# Tuning a minibinder against a Coemansia ADF-H domain protein

The target is an ADF-H domain-containing protein from Coemansia.

Target sequence: MGLCDNPEIQQAYEDVRDDKSETMWMLLEFDEATKADELRVTAKGTGDIEELKEKLSDDAPAFGYIRVPMANDELSQRTKFVLISWCGKNTKVMRRARLGIQKGELKRVIDSFSIEIPADDTDDLDAKEILLQLKKAGGANYDRQASDY

Starting binder: NPAEDDDNVTDKDLEELVKFYKGFSAKEILRTYYKGSKEYKNPSKKFAKKLKKFLKKFFKEDLQ

The predicted pose of the binder on its target:
């Protein structure tokens, strides 16, 4: 229950992390054909956060994982990863109530990211603000197991 | 409006939620819900009260 056993999730996660892959982001949503307690990869893209934001729905939760190139200077480029915990404003309360434990299970698969951004409005996902948060985090690598609770 | 469905949550719904959190104590369920709710701008305080009241009764515990 709430397990991320779909091998597509791990495959998409690895694609986003791979410097040689064109994939910049992925989106996970609950499979509506089941009890809505299984996650599936419903979108992937090669664009930036604006492309990912177009896929988010006010009616449902989702989890996004995105590669963010850091514009430090001409001689070095740092890549940071962001976990987006989306909960659309119209999400039913019983669905919301399960998300805390399901996010914990997801972080066992998506176990490396610089920051996590909870969001219920696409205005929460401003590209400039995300870059600022990444710079302040200093590239810290988060321990997924210790920080899930 | 889905955000207004707090009033339609039944004890049966809450029992299913407890089953979903199999192995969690009442305090752990509440902590997980409150942690998740604090991350979003508009948490349902009505649902949180309803959940807490149900958990007190279901687990026969005092949940301060």
């Amino acid at each position: 229950m709430g397990l991320c056993d779909n091998p597509e999730i791990q495959q998409a996660y690895e694609d986003v992390r791979d410097d040689k892959s064109e994939t910049m982001w992925m989106l996970l949503e609950f499979d509506e054909a089941t009890k809505a307690d299984e996650l599936r990869v419903t979108a992937k893209g090669t664009g930036d956060i604006e492309e990912l934001k177009e896929k988010l729905s006010d009616d449902a939760p989702a989890f996004g994982y995105i590669r963010v190139p850091m514009a430090n200077d001409e001689l070095s480029q740092r890549t940071k990863f962001v976990l987006i915990s989306w909960c659309g404003k119209n999400t039913k309360v019983m669905r919301r109530a399960r998300l805390g434990i399901q996010k914990g299970e997801l972080k066992r698969v998506i176990d490396s990211f610089s920051i996590e951004i909870p969001a219920d409005d696409t205005d929460d996902l401003d590209a400039k603000e995300i870059l600022l948060q990444l710079k302040k985090a200093g590239g810290a690598n988060y321990d997924r197991q210790a920080s899930d609770y | 409006n889905p955000a207004e469905d707090d009033d339609n949550v039944t004890d049966k719904d809450l029992e299913e939620l407890v089953k979903f959190y199999k192995g969690f104590s009442a305090k752990e369920i509440l902590r997980t819900y409150y942690k998740g709710s604090k991350e979003y701008k508009n948490p349902s305080k009505k649902f949180a009260k309803k959940l807490k009241k149900f958990l007190k009764k279901f687990f026969k515990e005092d949940l301060q």

Every structure and binding outcome here comes from computation, not measurement.

## P2S and Y40F

Do P2S and Y40F together hurt or help binding?

Prediction: Neither, so the starting design remains the parent, the best design so far.

Binder position 2 makes no lasting contact either way. In a binder loop, Phe40 lacks the hydroxyl of Tyr40 and loses its hydrogen bond to the target's Ser85 backbone, but rests against target Phe63, Ser85, Cys87, Leu99 and Lys103. The new packing may offset the lost bond.

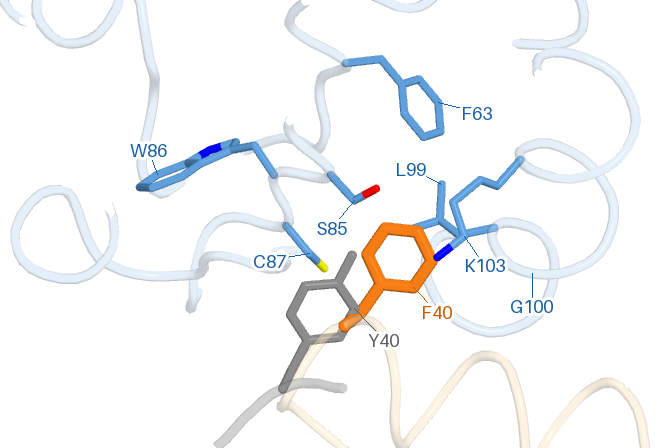
Y40F near target Phe63, Ser85, Cys87 and Leu99, with the old side chain gray, the new one orange and target residues blue. These views use one predicted model apiece and draw its polar contacts as dashes; a bond that most other predictions lack is treated as absent in the text.

## F47R

Could F47R weaken the interaction with the target?

Prediction: Yes, it likely weakens it severely.

Phe47, in the binder's fourth helix, covers a nonpolar patch formed by target Val93, Met94 and Ala97. With arginine there, the binder cannot be placed reliably. The patch probably offers nothing to compensate for burying a charge.

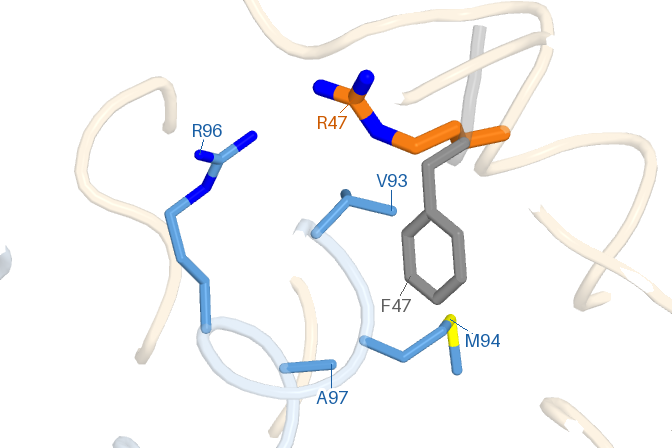
F47R beside target Val93, Met94, Arg96 and Ala97.

## D6V

Would you expect D6V to help the binder engage the target?

Prediction: Yes, it should help, and this mutant becomes the parent.

Asp6, in the binder's first helix, only grazes target Val93, whereas Val6 settles against it. Binder Leu14 also reaches target Met94. A small hydrocarbon side chain plausibly suits this greasy surface better than a carboxylate does.

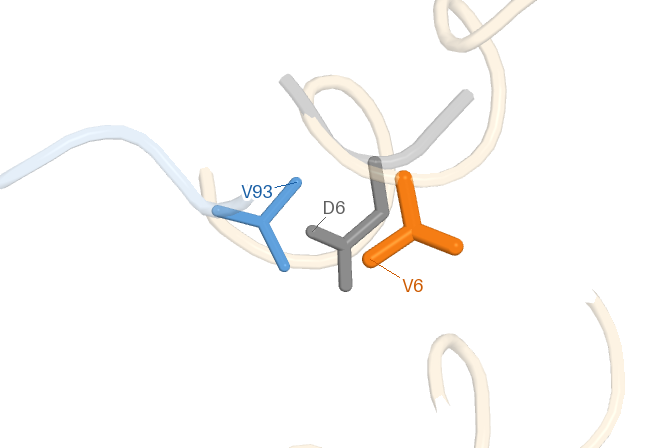
D6V beside target Val93.

## T32I

With T32I, would the binder hold the target more firmly?

Prediction: No, about as firmly as before, so the parent stays.

In the binder's third helix, threonine and isoleucine both lie against target Gly100 and Ile101, while binder Leu14 loses touch with target Met94. Extra hydrophobicity here seems to buy nothing.

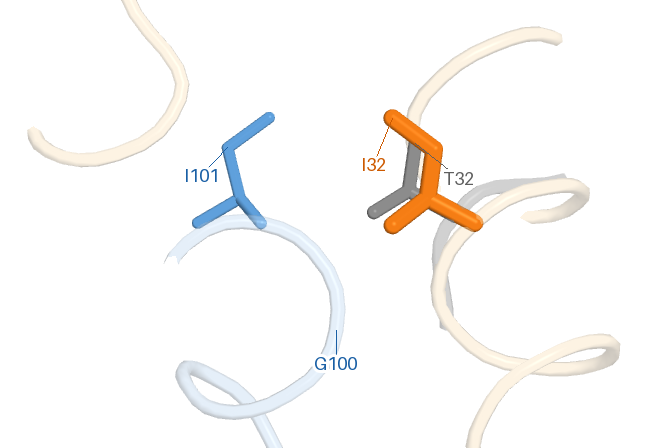
T32I beside target Gly100 and Ile101.

## F20E and F47Y

Which better describes the mutant with F20E and F47Y: stronger than the parent, or weaker?

Prediction: A much weaker binder.

Phe20, in the binder's second helix, spans target Arg98, Ile101 and Gln102. Glu20 keeps only Arg98, albeit with a salt bridge, and binder Thr32 also loses Ile101. Binder Tyr47 retains the contacts of Phe47. Lost packing at position 20 is a likely cause, though the added hydroxyl at 47 could also carry a cost.

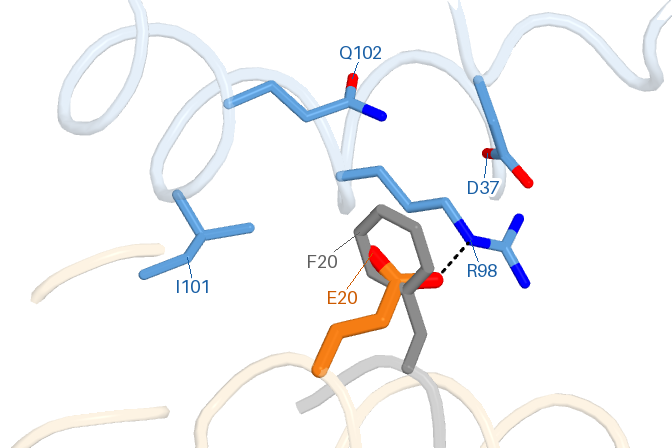
F20E among target Asp37, Arg98, Ile101 and Gln102.

## K41Q and F47I

Do K41Q and F47I hurt or help binding?

Prediction: They hurt badly.

No dependable binding arrangement emerges. Glutamine cannot reproduce the salt bridge from the binder's loop residue Lys41 to target Asp124, and isoleucine may cover target Val93, Met94 and Ala97 less fully than the binder's Phe47 ring. Either substitution, or both, could be responsible.

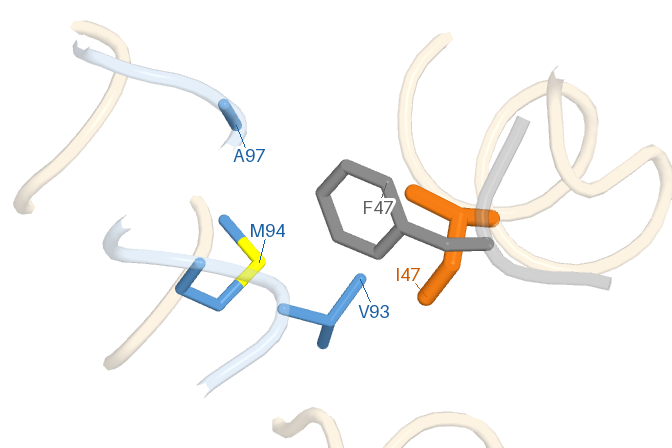
F47I beside target Val93, Met94 and Ala97.

## D13I and N42D

Could D13I with N42D weaken the interaction?

Prediction: Yes, it likely weakens it greatly.

In the parent, Asp13 of the second helix touches target Met94, while loop residue Asn42 has no steady partner. The mutant's position on the target is uncertain, so contacts cannot explain the drop. One possibility is that binder Asp42 puts negative charge too near target Asp120.

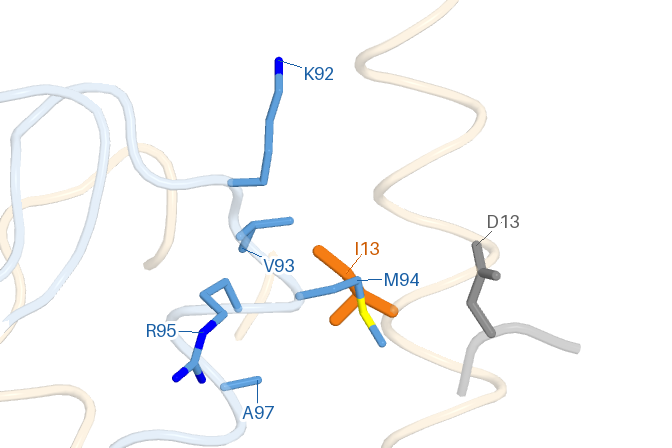
D13I overlaid on the parent's pose, near target Lys92, Val93, Met94 and Arg95.

## Y33F and G36L

Would you expect Y33F and G36L to help engagement?

Prediction: Yes, they should help, and both are carried forward.

Both sit in the binder's third helix. Gly36 hardly reaches target Gly100, but Leu36 extends to target Arg96 and Leu99, while Phe33 gives up the tyrosine's contact with target Ala97. Binder Tyr21 and Tyr40 gain hydrogen bonds to the target backbone at Ile101 and Ser85, respectively. Leucine may fill empty space and steady the helix, though neither substitution is tested alone.

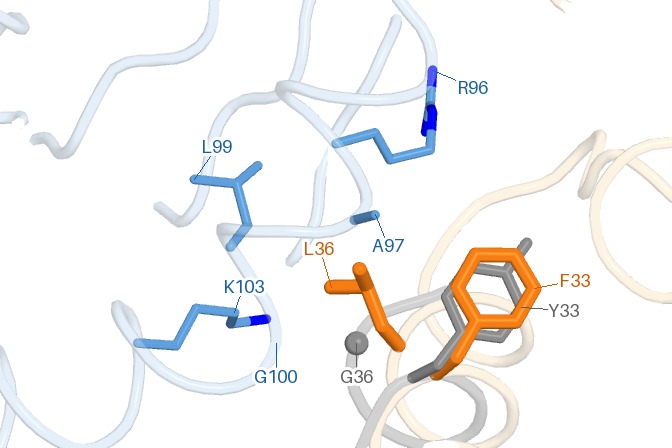
G36L and Y33F near target Arg96, Ala97, Leu99 and Gly100.

## S44P

With S44P, would the binder grip the target more firmly?

Prediction: No, about as firmly as before, and the parent is unchanged.

The binder's loop residue Ser44 has no lasting contact, whereas Pro44 leans on target Arg96. Binder Lys41 and Asn42 gain packing against target Asp124 and Asp120, respectively. However, binder Tyr21 loses target Gly100 and its hydrogen bond to Ile101, so gains and losses may cancel.

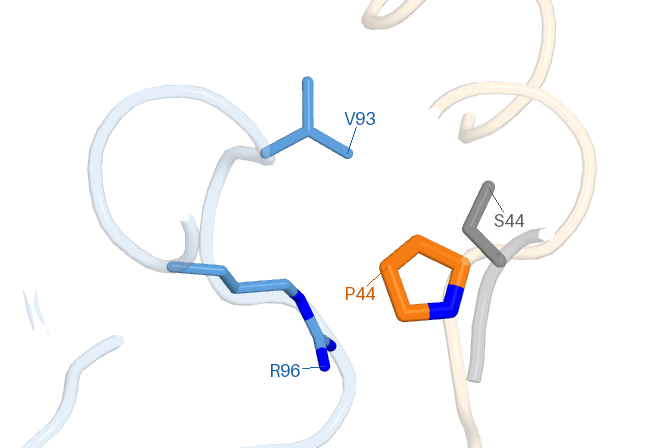
S44P beside target Val93 and Arg96.

## A26G

Is the A26G mutant a stronger binder than the parent, or a weaker one?

Prediction: Neither; it should bind equivalently, and it is not kept.

Position 26, in the binder's third helix, has no steady contact as alanine or glycine. Glycine often destabilizes helices, but no penalty is apparent here.

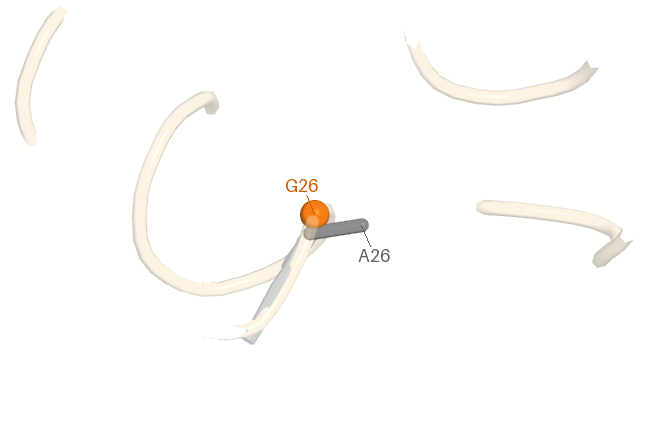
A26G, with no target residue close enough to draw.

## K12E

Does K12E hurt or help binding?

Prediction: Neither, so the parent keeps Lys12.

This position in the binder's second helix makes no sustained contact before or after, which probably explains why reversing its charge is tolerated.

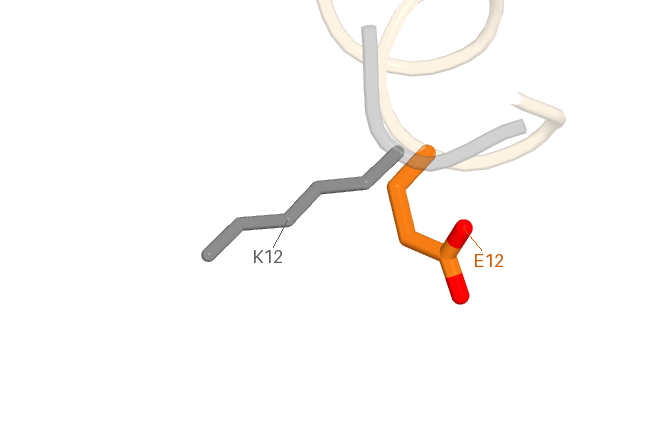
K12E, with no target residue within drawing range.

## F24I and E39K

Could F24I with E39K weaken the interaction?

Prediction: Yes, it likely weakens it sharply.

The mutant has no convincing placement. In the parent, loop residue Phe24 lies against target Ile101, and Glu39 in the third helix forms a salt bridge with target Lys103 despite sitting near target Glu116. Lysine might suit Glu116 but would probably repel Lys103, and isoleucine may fall short of Ile101. The two effects cannot be separated.

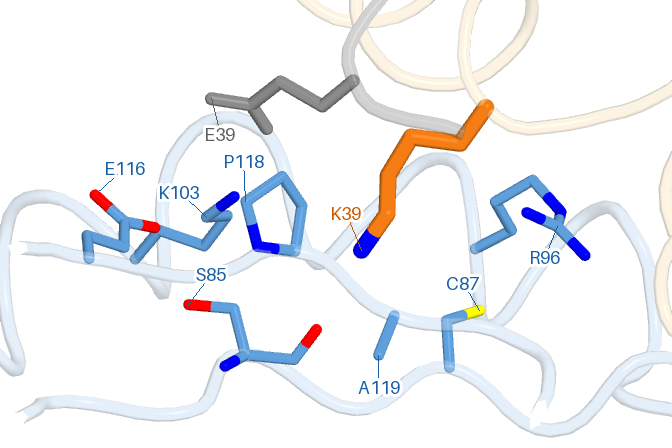
E39K overlaid on the parent's pose, near target Lys103, Glu116 and Pro118.

## A26G and S44P

Would you expect A26G and S44P together to help engagement?

Prediction: Yes, they should help, and this mutant becomes the parent.

Binder position 26 still has no steady partner, and Pro44 again meets target Arg96. The gains and losses seen with S44P alone recur, with one addition: binder Phe33 now touches Arg96 too. Since neither substitution helps alone, glycine may allow a small adjustment that complements a stiffer loop, although the contacts do not establish this.

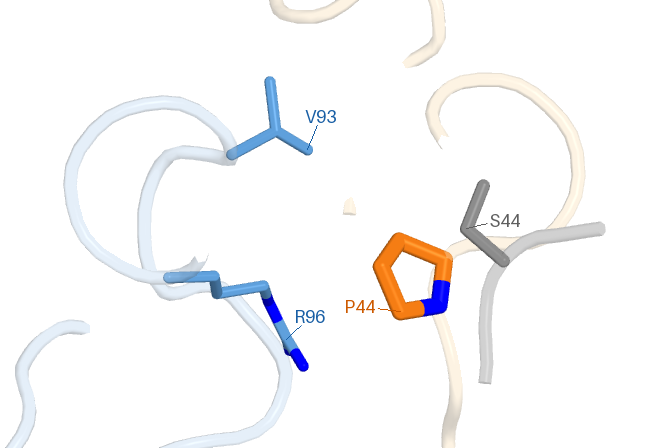
S44P near target Val93 and Arg96.

## K12E on the updated parent

With K12E added now, would the binder hold on more firmly?

Prediction: No, about as firmly as before, and it is again left out.

Neither lysine nor glutamate at binder position 12 engages the target steadily, so the site appears indifferent to charge in this background too.

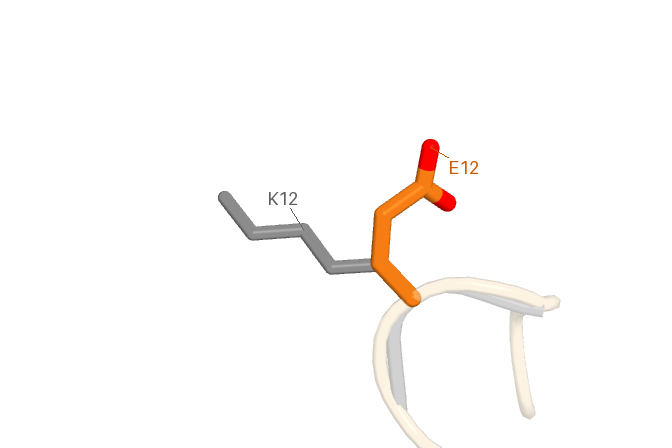
K12E, with no target residue near enough to show.

## F20D and Y21M

Which better describes the mutant with F20D and Y21M: stronger or weaker than the parent?

Prediction: A far weaker binder.

Binder Asp20 forms a salt bridge with target Arg98 but abandons Ile101 and Gln102. Next door, Met21 still touches target Ile101 but lacks the tyrosine's hydrogen bond to the target's Ala97 backbone. Binder Phe24, Phe33 and Leu36 lose contacts as well. As with Glu20, a charge pair seems poor compensation for the ring, though a second substitution complicates both cases.

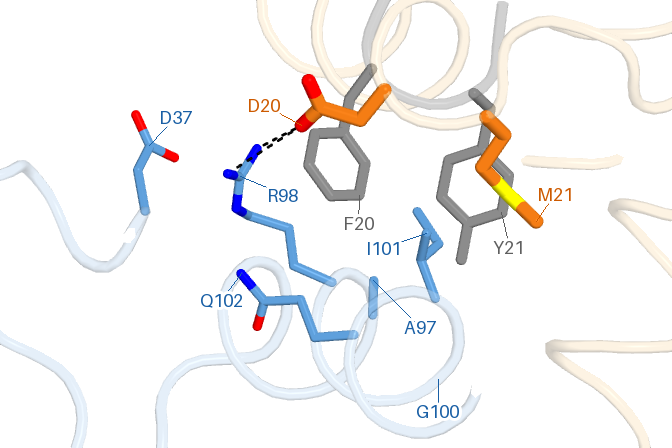
F20D and Y21M near target Ala97, Arg98, Ile101 and Gln102.

## F20V and N42Q

Do F20V and N42Q hurt or help binding?

Prediction: They hurt.

Binder Val20 reaches target Arg98 but not Ile101 or Gln102, suggesting that size matters alongside hydrophobicity. In this parent, Asn42 touches target Lys89 and hydrogen-bonds to target Asp120. The longer Gln42 does neither, and binder Tyr40 and Lys41 also let go of Asp120. Both sites may contribute to the decline, despite new packing from the binder's second helix.

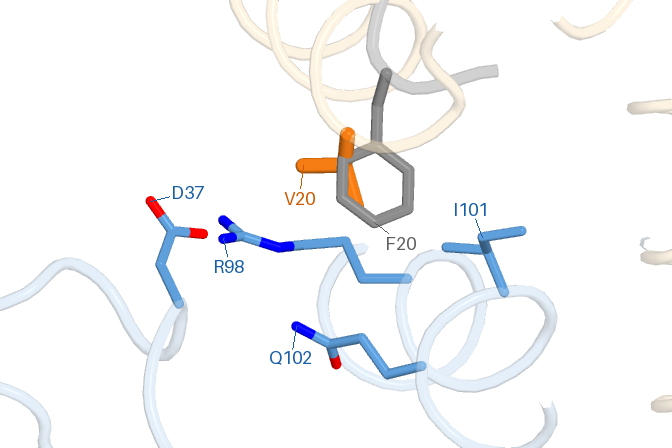
F20V among target Asp37, Arg98, Ile101 and Gln102.

## D5A and Y21F

Could D5A with Y21F weaken the interaction?

Prediction: Yes, it likely weakens it drastically.

The mutant cannot be positioned with confidence. In the parent, Asp5 of the first helix touches target Lys92 and Val93 and hydrogen-bonds to the Val93 backbone, while Tyr21 bonds to the target's Ala97 backbone. The substitutions remove both bonding groups, suggesting that at least one is an important anchor.

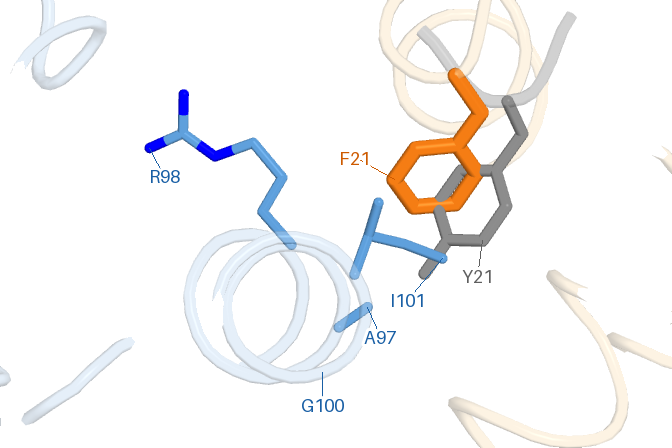
Y21F near target Ala97, Arg98, Gly100 and Ile101.

## F33I and K41D

Would you expect F33I and K41D to help engagement?

Prediction: No, they should hinder it.

Binder Ile33 keeps target Ala97 but loses Arg96. Binder Asp41 forfeits the lysine's salt bridge to target Asp124 and its backbone hydrogen bond to target Asp120, and its loop neighbors lose contacts with Asp120 too. Repulsion from this acidic patch is plausible, though the smaller side chain at 33 may share the blame.

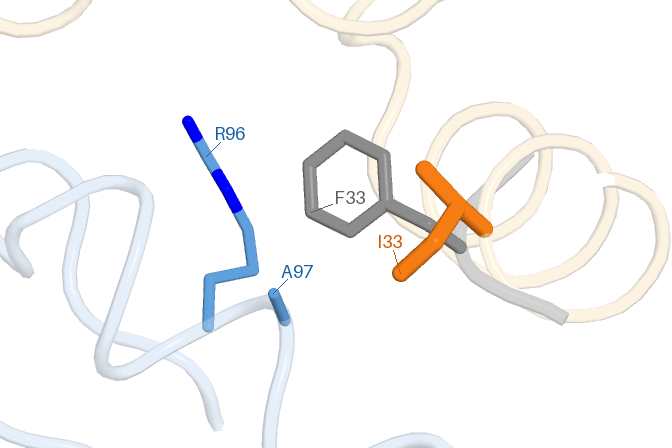
F33I beside target Arg96 and Ala97.

## V9L and Y40V

With V9L and Y40V, would the binder hold the target more firmly?

Prediction: No, much less firmly.

Leu9, in a binder loop, touches target Met94 as Val9 does, although binder Asp13 loses that contact. Binder Val40 loses everything the tyrosine provides: the hydrogen bond to target Ser85 and packing against target Cys87, Pro118, Ala119 and Asp120. The missing ring is the likelier cause, but it is not tested alone.

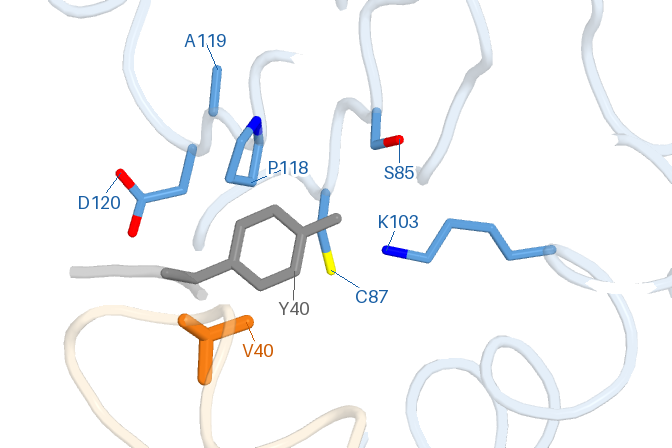
Y40V near target Ser85, Cys87, Pro118, Ala119 and Asp120.

## The resulting design

The best design carries D6V, A26G, Y33F, G36L and S44P. It is predicted to bind far better than the starting design, with a confidently modelled interface.

Final binder: NPAEDVDNVTDKDLEELVKFYKGFSGKEILRTFYKLSKEYKNPPKKFAKKLKKFLKKFFKEDLQ

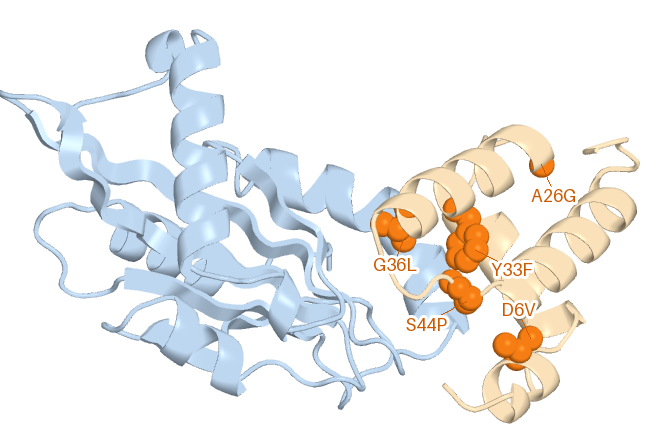
The whole final complex, with the target pale blue, the binder pale orange and side chains that differ from the start shown as orange spheres.

## What this target wants from a binder

The predictions favor nonpolar cover along the target's helical stretch from Val93 to Ile101. Binder Phe47 lies over target Val93, Met94 and Ala97, supported by binder Val6, Val9 and Leu17. Binder Phe20 and Phe24 meet target Ile101. Phe33 with Leu36 extends the binder's reach to target Arg96 and Leu99, and binder Pro44, also on Arg96, is favored when paired with Gly26.

The binder's loop appears to need an aromatic ring at 40, either tyrosine or phenylalanine, followed by Lys41 and Asn42 facing target Asp124 and Asp120. The predictions also favor keeping binder Asp5 and Tyr21 for their hydrogen bonds to the target backbone, Asp13 against target Met94, and Glu39 opposite target Lys103. Most of these preferences are inferred from paired substitutions.

The changes to avoid, by these predictions, are arginine at binder position 47, smaller side chains in place of the rings at 20, 24, 40 and 47, and charge reversals at 39 or 41. At position 20 in particular, broad aromatic packing looks more valuable than a new salt bridge.